The surface this antibody covers on a Fusobacterium DUF370 domain-containing protein joins part of a helix, neighbouring strand residues and a loop. It mixes hydrophobic side chains with charges and exposed backbone.

Target sequence: MYLYLEDDLVIPSSQVILIIDYIHFKNPENASVFSNKEIKNLALGIERSVVVTDRKIYLTGYTTQALFRRAKEFFSIVGGI

Starting antibody Fv: VH: QVQLQESGPGLVKPSETLSLTCTVSGFSVKKYAWHWVRQAPGKGLEWLGVILKSGTTYYNTPFTSRLTISVDTSKNQFSLKLSSVTAADTAVYYCARNDDNGLDHWGQGTLVTVSS VL: EIVLTQSPDFQSVTPKEKVTITCRASQSVSAYLHWYQQKPDQSPKLLIKHASELDSGIPSRFSGSGSGTDFTLTINSLEAEDAATYYCQQSYDFPYTFGQGTKLEIK

Backbone model:
């Protein structure tokens, strides 16, 4: 299963550690989850979700619901197997 | 340090195109998203639209057929064109910077009057 | 379109008192709700982002709370310079929308 982000960026679900609302990224109590990873901001002012992977953290303008819907649409096309 | 300044004609005739420019100083126009917001005399704030860093635009529903927002990176400016204006388009027009979901810098505003 | 309804429309207040302004969204906006102050003949000024995050340089007497549909702006000890109109604004979904505004005057 694949997660689809801005600029046609595709992330295999096996690399995804966490998907959260951007508000939780701003909460300092969650800082340890985000330490020592490169941040790539795809949203640039309309941040709504954070995708944490093995290597990077992505800030995206898609809501968590939109990310799951996009992944489900891909899975539904392929996953009839 | 970021400063925004609206400029353009203060008087526009009905049915013509309202054209405004926002000059950005202290930062690069291509690093942020940029909004236009207006306020009719004695009324509240009305969001018109945004241009994202990618060049993608979103417009408020009543304006989708009349509004164009664009960026000129060589002049460090962005602009608004609103076609087919009526008296209902008389307002103070503000440009604003979007940073971290907030509109954190605003121009001083410019009054545009639509009148014969 | 997400409608934001502020309450009250108008309030006359005494300095040093606590002021509370509410904003109700017609559907959930998560915490993507921001507050602006507009003094007469001035541009709006960002006060609070994401319901509760005070913008740089804003006095600590301002605070915000809420998520989902119900939000509150609080001024804990009103100063004369706080006489202004206050707007809430959501950035959860396009089009962005503003509340109708709440005007505070000094008694």
């Amino acid at each position: 299963m694949y997660l689809y982000l801005e600029d046609d960026l595709v992330i295999p679900s096996s690399q995804v550690i966490l998907i959260i609302d951007y508000i939780h990224f701003k909460n300092p109590e969650n800082a340890s989850v985000f330490s020592n990873k490169e941040i790539k901001n795809l949203a640039l002012g309309i941040e709504r979700s954070v995708v944490v992977t093995d290597r990077k953290i992505y800030l995206t303008g898609y809501t968590t619901q939109a990310l799951f819907r996009r992944a489900k649409e891909f899975f539904s096309i392929v996953g009839g197997i | 340090q970021v400063q925004l300044q609206e400029s353009g004609p203060g008087l526009v005739k009905p049915s013509e195109t309202l054209s405004l420019t926002c000059t950005v100083s202290g930062f690069s126009v291509k690093k942020y998203a940029w909004h236009w917001v207006r306020q009719a005399p004695g009324k509240g704030l009305e969001w018109l639209g945004v241009i994202l860093k990618s060049g993608t635009t979103y417009y408020n529903t009543p304006f989708t057929s009349r509004l164009t927002i664009s960026v000129d990176t060589s002049k460090n400016q962005f602009s608004l064109k609103l076609s087919s204006v009526t008296a209902a388009d008389t307002a103070v027009y503000y440009c604003a910077r979007n940073d971290d979901n907030g509109l954190d810098h605003w121009g001083q505003g410019t009054l545009v009057t639509v009148s014969s | 379109e997400i409608v934001l309804t502020q309450s009250p429309d108008f309030q006359s207040v005494t300095p040093k008192e606590k002021v509370t302004i509410t904003c109700r969204a017609s559907q959930s906006v998560s915490a993507y709700l921001h507050w602006y102050q507009q003094k007469p003949d001035q541009s709006p000024k960002l006060l609070i982002k994401h319901a509760s995050e005070l913008d740089s340089g804003i006095p600590s007497r301002f605070s915000g709370s809420g998520s989902g549909t119900d939000f509150t702006l609080t001024i804990n000890s009103l100063e004369a310079e706080d006489a202004a109109t206050y707007y809430c604004q959501q950035s959860y979904d396009f089009p962005y929308t503003f509340g109708q505004g709440t005007k505070l005057e000094i008694k």

The structures here are computed rather than measured, so every effect on binding is a prediction. Antibody residues are marked VH or VL and numbered sequentially along each chain; unmarked residues belong to the target. Each round mutates the incumbent, the best design so far.

## Round 1

What does VH N101Y do in CDR-H3? It is expected to hurt. VH Asn101 lies against Ile46 and hydrogen-bonds to the backbones of Gly45 and Glu47. The tyrosine variant cannot be placed reliably, but a bulky ring may not fit so close to the target's main chain.

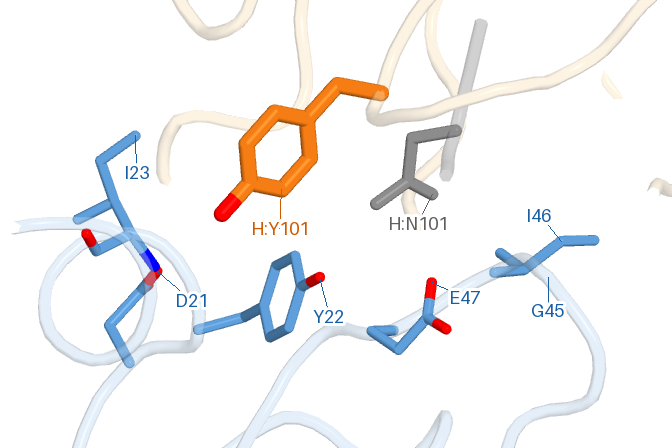
VH N101Y, with the old side chain gray, the new one orange, and target residues including Gly45, Ile46 and Glu47 blue. Throughout, dashed lines are the polar contacts of just the one model drawn; the text goes by what most predictions agree on, which may be fewer bonds.

## Round 2

How do VH D100T and VL Y32P fare together? The pair is predicted to be harmful. VH Asp100 hydrogen-bonds to Tyr22 and forms a salt bridge with Lys26. VL Tyr32, in CDR-L1, rests against Asp21, Tyr22, Ile23 and Arg48, bonding to Asp21 and the Arg48 backbone. The new contacts are uncertain, though threonine lacks the charge and proline the phenol ring.

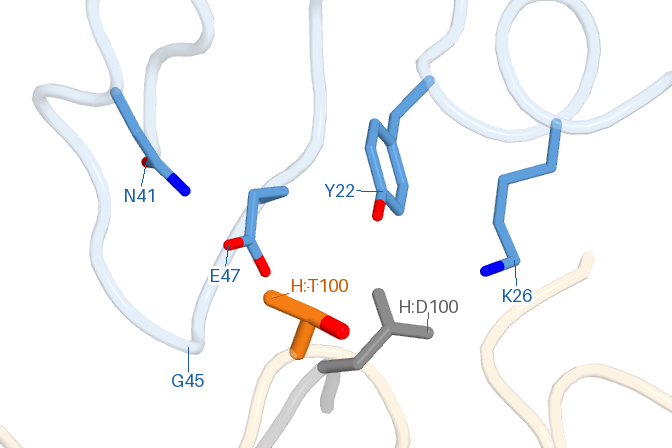
VH D100T, overlaid on the incumbent's pose near Tyr22, Lys26 and Glu47.

## Round 3

What about two arginines, VL S30R and VL E53R? They are expected to hurt. VL Ser30 hydrogen-bonds to Asp21, and VL Glu53 in CDR-L2 pairs with Lys26. No dependable arrangement emerges; a positive charge facing Lys26 is a plausible cause, but either mutation could contribute.

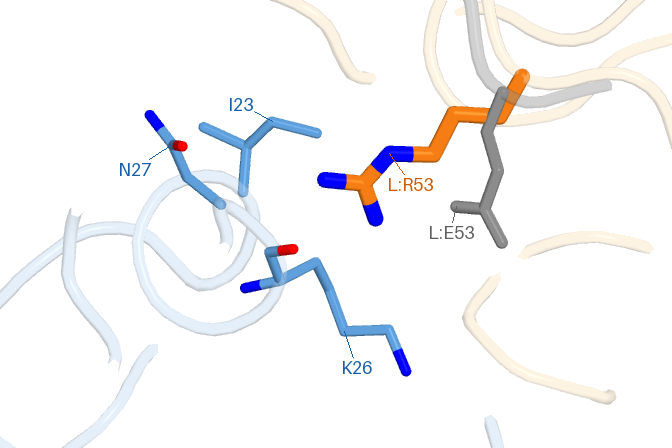
VL E53R beside Ile23, Lys26 and Asn27.

## Round 4

How does VL Y32R do alone? It is predicted to be harmful. Arginine could in principle pair with Asp21, but the variant has no trustworthy pose. A flexible, charged chain probably replaces the tyrosine's ring poorly against Ile23 and Arg48.

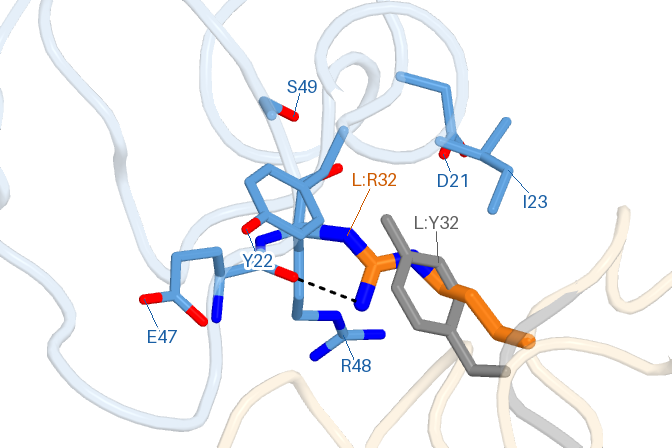
VL Y32R among Asp21, Ile23 and Arg48.

## Round 5

What happens with VH D100L plus VL Y32H? This combination is expected to hurt. Its geometry is unresolved, but leucine cannot make the aspartate's polar links to Tyr22 and Lys26, and histidine may be too short to reach Asp21.

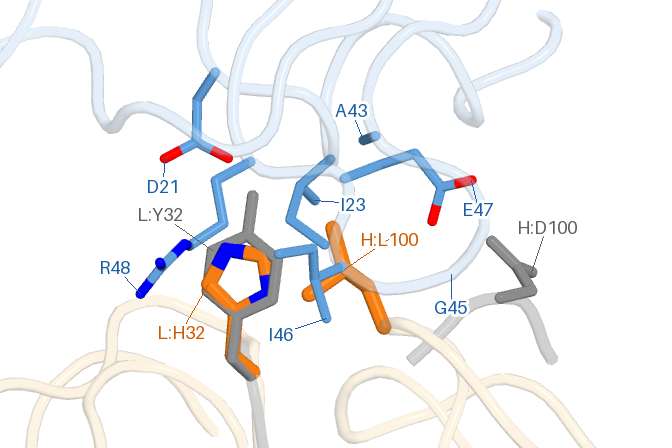
VL Y32H and VH D100L, overlaid on the incumbent's pose near Asp21, Ile23, Glu47 and Arg48.

## Round 6

And the adjacent mutations VH D100Y and VH N101R? Together they are predicted to be harmful. They remove an acid that sits close to the like-charged Glu47, but also give up its bridge to Lys26 and the compact asparagine beside the target loop. Without a reliable structure, crowding is only a possible explanation.

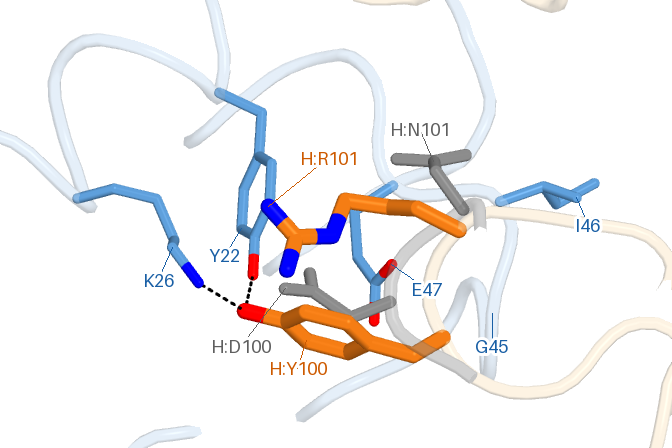
VH D100Y and VH N101R near Tyr22, Lys26, Ile46 and Glu47.

## Round 7

What does VL H50D bring to CDR-L2? It is expected to hurt. VL His50 leans on Ile23 and Lys26. Aspartate might attract the lysine, yet its placement is unclear, and it probably offers too little surface to cover these side chains.

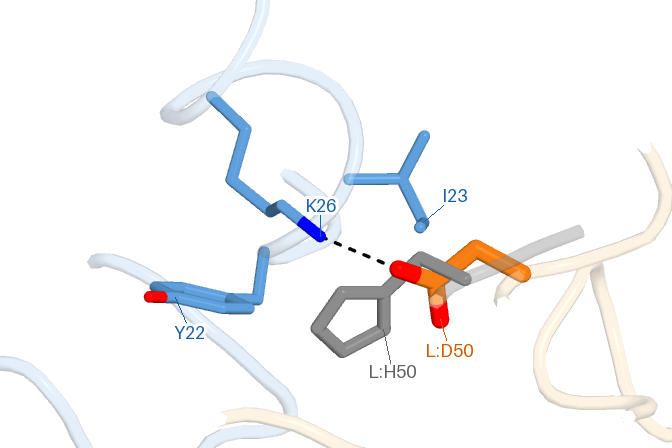
VL H50D facing Tyr22, Ile23 and Lys26.

## Round 8

How does VL H50F fare with VL E53D? The pair is predicted to be harmless but no improvement, so the incumbent stays. Phenylalanine keeps the contacts with Ile23 and Lys26, suggesting that a ring suits this spot. The shorter VL Asp53 loses the salt bridge to Lys26. The two effects may be small, or may cancel.

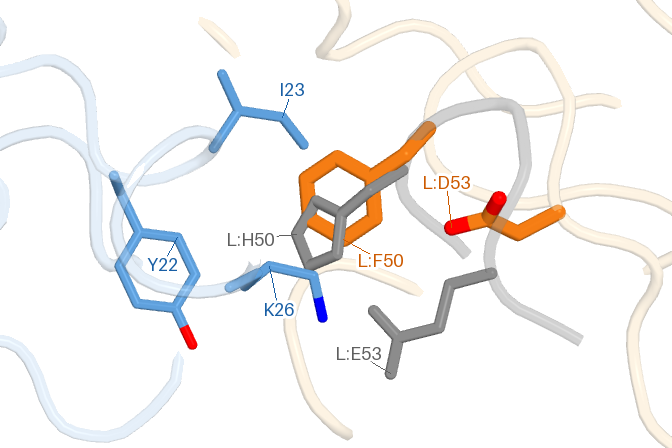
VL H50F and VL E53D beside Tyr22, Ile23 and Lys26.

## Round 9

What follows from VH S54D with VL A31G? They are expected to help, and both enter the incumbent. VH position 54, in CDR-H2, has no lasting target contact before or after. VL Ala31 rests on Ile23, which glycine only grazes. These contacts do not explain the gain.

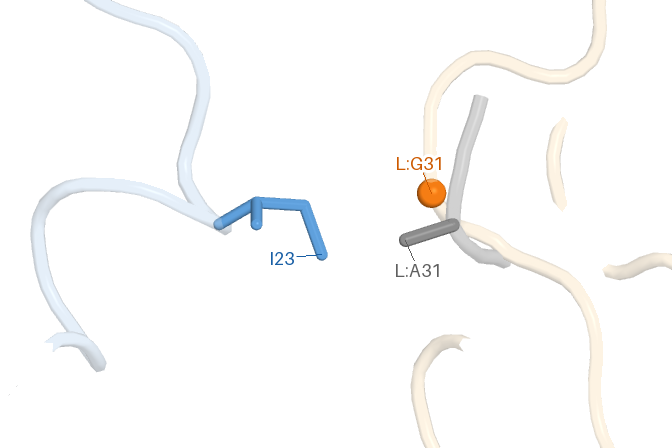
VL A31G next to Ile23.

## Round 10

What about two tryptophans, VL G31W and VL Y92W? The pair is predicted to be harmful. VL Gly31 just brushes Ile23, while VL Tyr92 in CDR-L3 bonds to Arg48 through its own backbone. Neither tryptophan can be located with confidence; one or both may be too large.

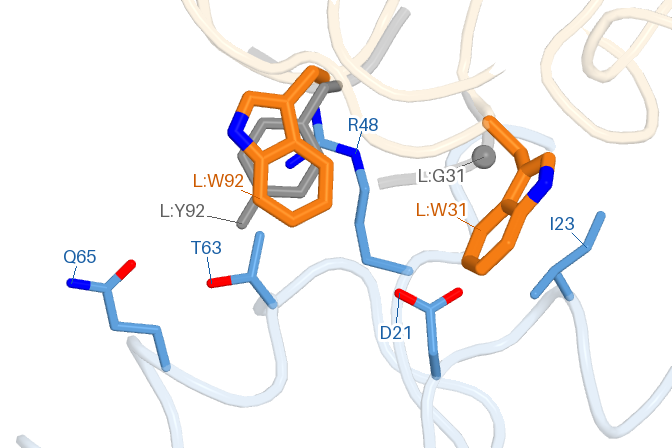
VL Y92W and VL G31W near Ile23, Arg48 and Thr63.

## Round 11

How does VL Y96W, in CDR-L3, do by itself? It is expected to hurt. The tyrosine hardly reaches Ile46, whereas tryptophan settles against it, and VH Asn98 gains contact with Gly45. The added packing leaves the loss unexplained: more contact need not mean a better design.

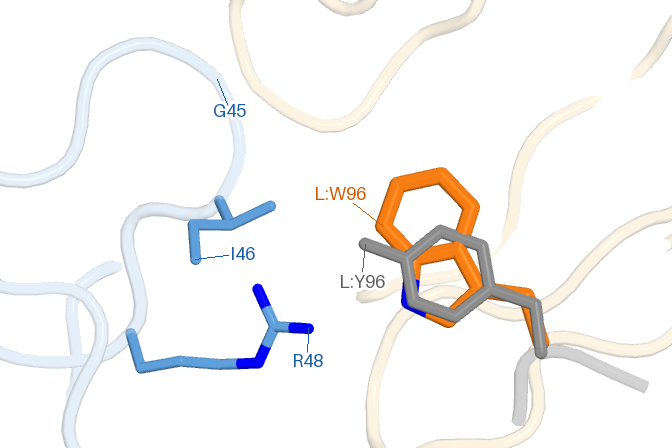
VL Y96W beside Gly45, Ile46 and Arg48.

## Round 12

What comes of the small polar pair VH D100S and VL Y32N? It is predicted to be very harmful. Both new side chains can hydrogen-bond, but no convincing pose results. Losing the charge facing Lys26 and the ring against Ile23 and Arg48 probably removes two anchors at once.

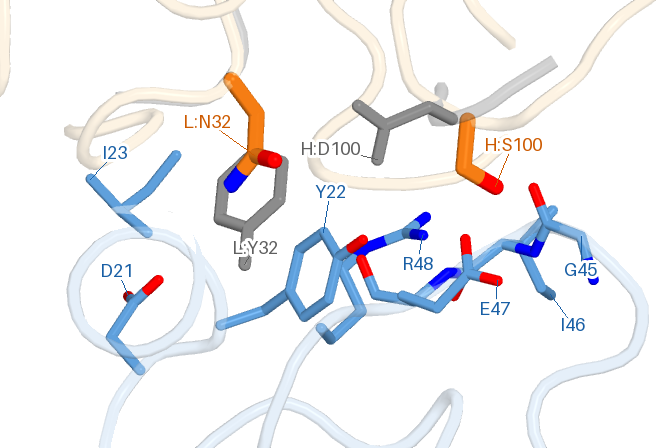
VH D100S and VL Y32N, overlaid on the incumbent's pose near Asp21, Tyr22, Ile23 and Arg48.

## Round 13

What does VH N98T do in CDR-H3? It is predicted to be helpful and joins the incumbent. The asparagine hydrogen-bonds to the Gly45 backbone, while threonine nestles against that glycine. Contact with Leu44 also passes from VH Lys53 to VH Tyr32. A short, branched side chain may seat the target loop better.

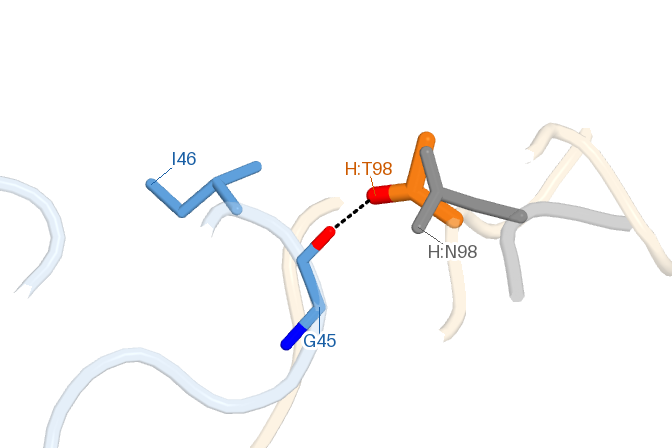
VH N98T next to Gly45 and Ile46.

## Round 14

How do VH Y58H in CDR-H2 and VL D55V in CDR-L2 fare? They are expected to help, and both are carried forward. Neither position touches the target consistently, before or after, so the contacts offer no reason and neither mutation can take the credit alone.

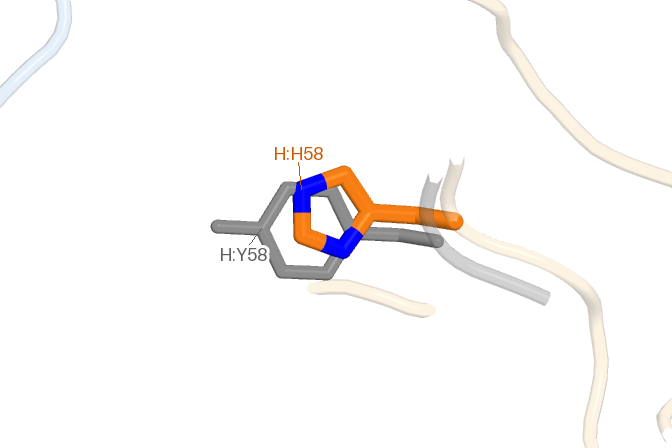
VH Y58H, with no target residue near enough to draw.

## Round 15

What happens with VH Y32F and VH T98F? They are expected to hurt badly. In the incumbent, VH Tyr32 in CDR-H1 covers Leu44, and VH Thr98 both touches Gly45 and now bonds to its backbone. The variant's placement is uncertain. Phenylalanine may be too big beside Gly45, though the lost tyrosine hydroxyl could also matter.

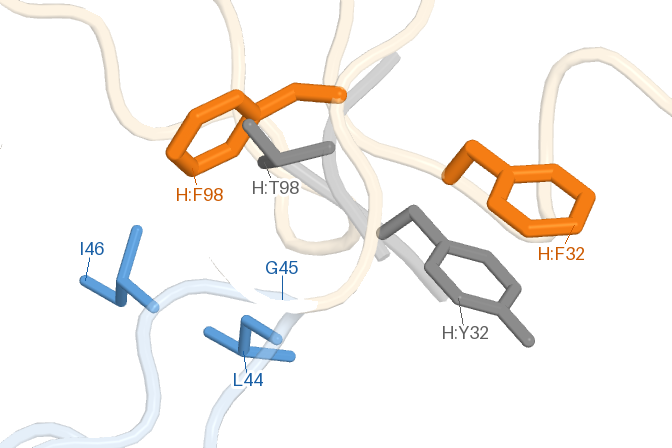
VH T98F and VH Y32F around Leu44, Gly45 and Ile46.

## Round 16

What does removing one hydroxyl with VL Y32F do? It is predicted to be very harmful. The ring still meets Asp21, Ile23 and Arg48, but the hydrogen bonds to Asp21 and the Ile23 and Arg48 backbones disappear. Elsewhere, VH Lys53 trades a bond to the Leu42 backbone for contact with Leu44, and VL Lys49 comes near the like-charged Lys26. Packing alone appears insufficient here.

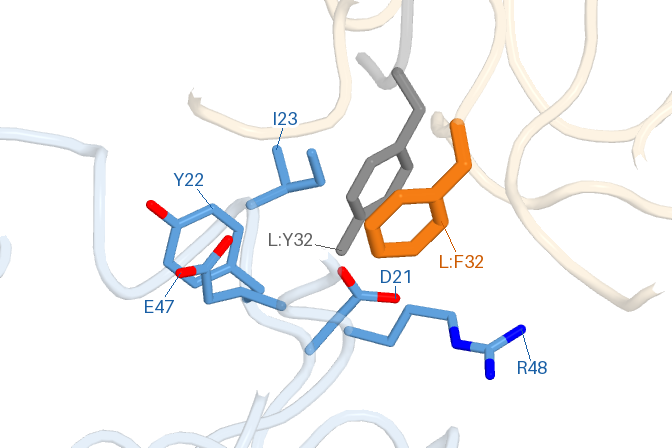
VL Y32F among Asp21, Ile23 and Arg48.

## The resulting design

The best design is the one from round 14, carrying VH S54D, Y58H and N98T with VL A31G and D55V. It is predicted to be far better than the start, and its modelled interface is moderately confident.

Final sequences: VH: QVQLQESGPGLVKPSETLSLTCTVSGFSVKKYAWHWVRQAPGKGLEWLGVILKDGTTHYNTPFTSRLTISVDTSKNQFSLKLSSVTAADTAVYYCARTDDNGLDHWGQGTLVTVSS VL: EIVLTQSPDFQSVTPKEKVTITCRASQSVSGYLHWYQQKPDQSPKLLIKHASELVSGIPSRFSGSGSGTDFTLTINSLEAEDAATYYCQQSYDFPYTFGQGTKLEIK

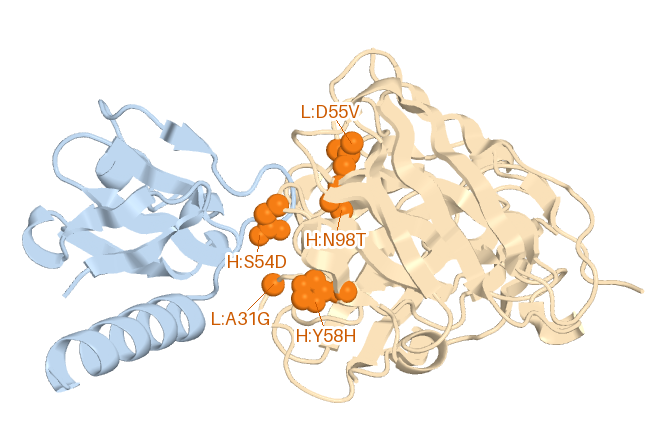
The whole final complex, with the target pale blue, the binder pale orange and side chains that differ from the start as orange spheres.

What does this target want from a binder? The predictions favor tyrosine at VL 32, with both its ring and its hydroxyl engaging the patch formed by Asp21, Ile23 and Arg48. They favor a ring at VL 50 against Ile23, and acids reaching Lys26 from VH 100 and VL 53, although those acids are only ever changed alongside other residues.

Along the target loop, they favor compact polar side chains, VH Thr98 and VH Asn101, near the exposed backbone, with VH Tyr32 and VH Leu52 covering Leu44 and Ile46. VH Lys53 adds a salt bridge to Asp7, and VL Tyr92 holds Arg48. The predictions argue against bulky residues at VH 98 and 101, added tryptophans at the VL positions tried, aspartate at VL 50, and replacing VL Tyr32, even with phenylalanine.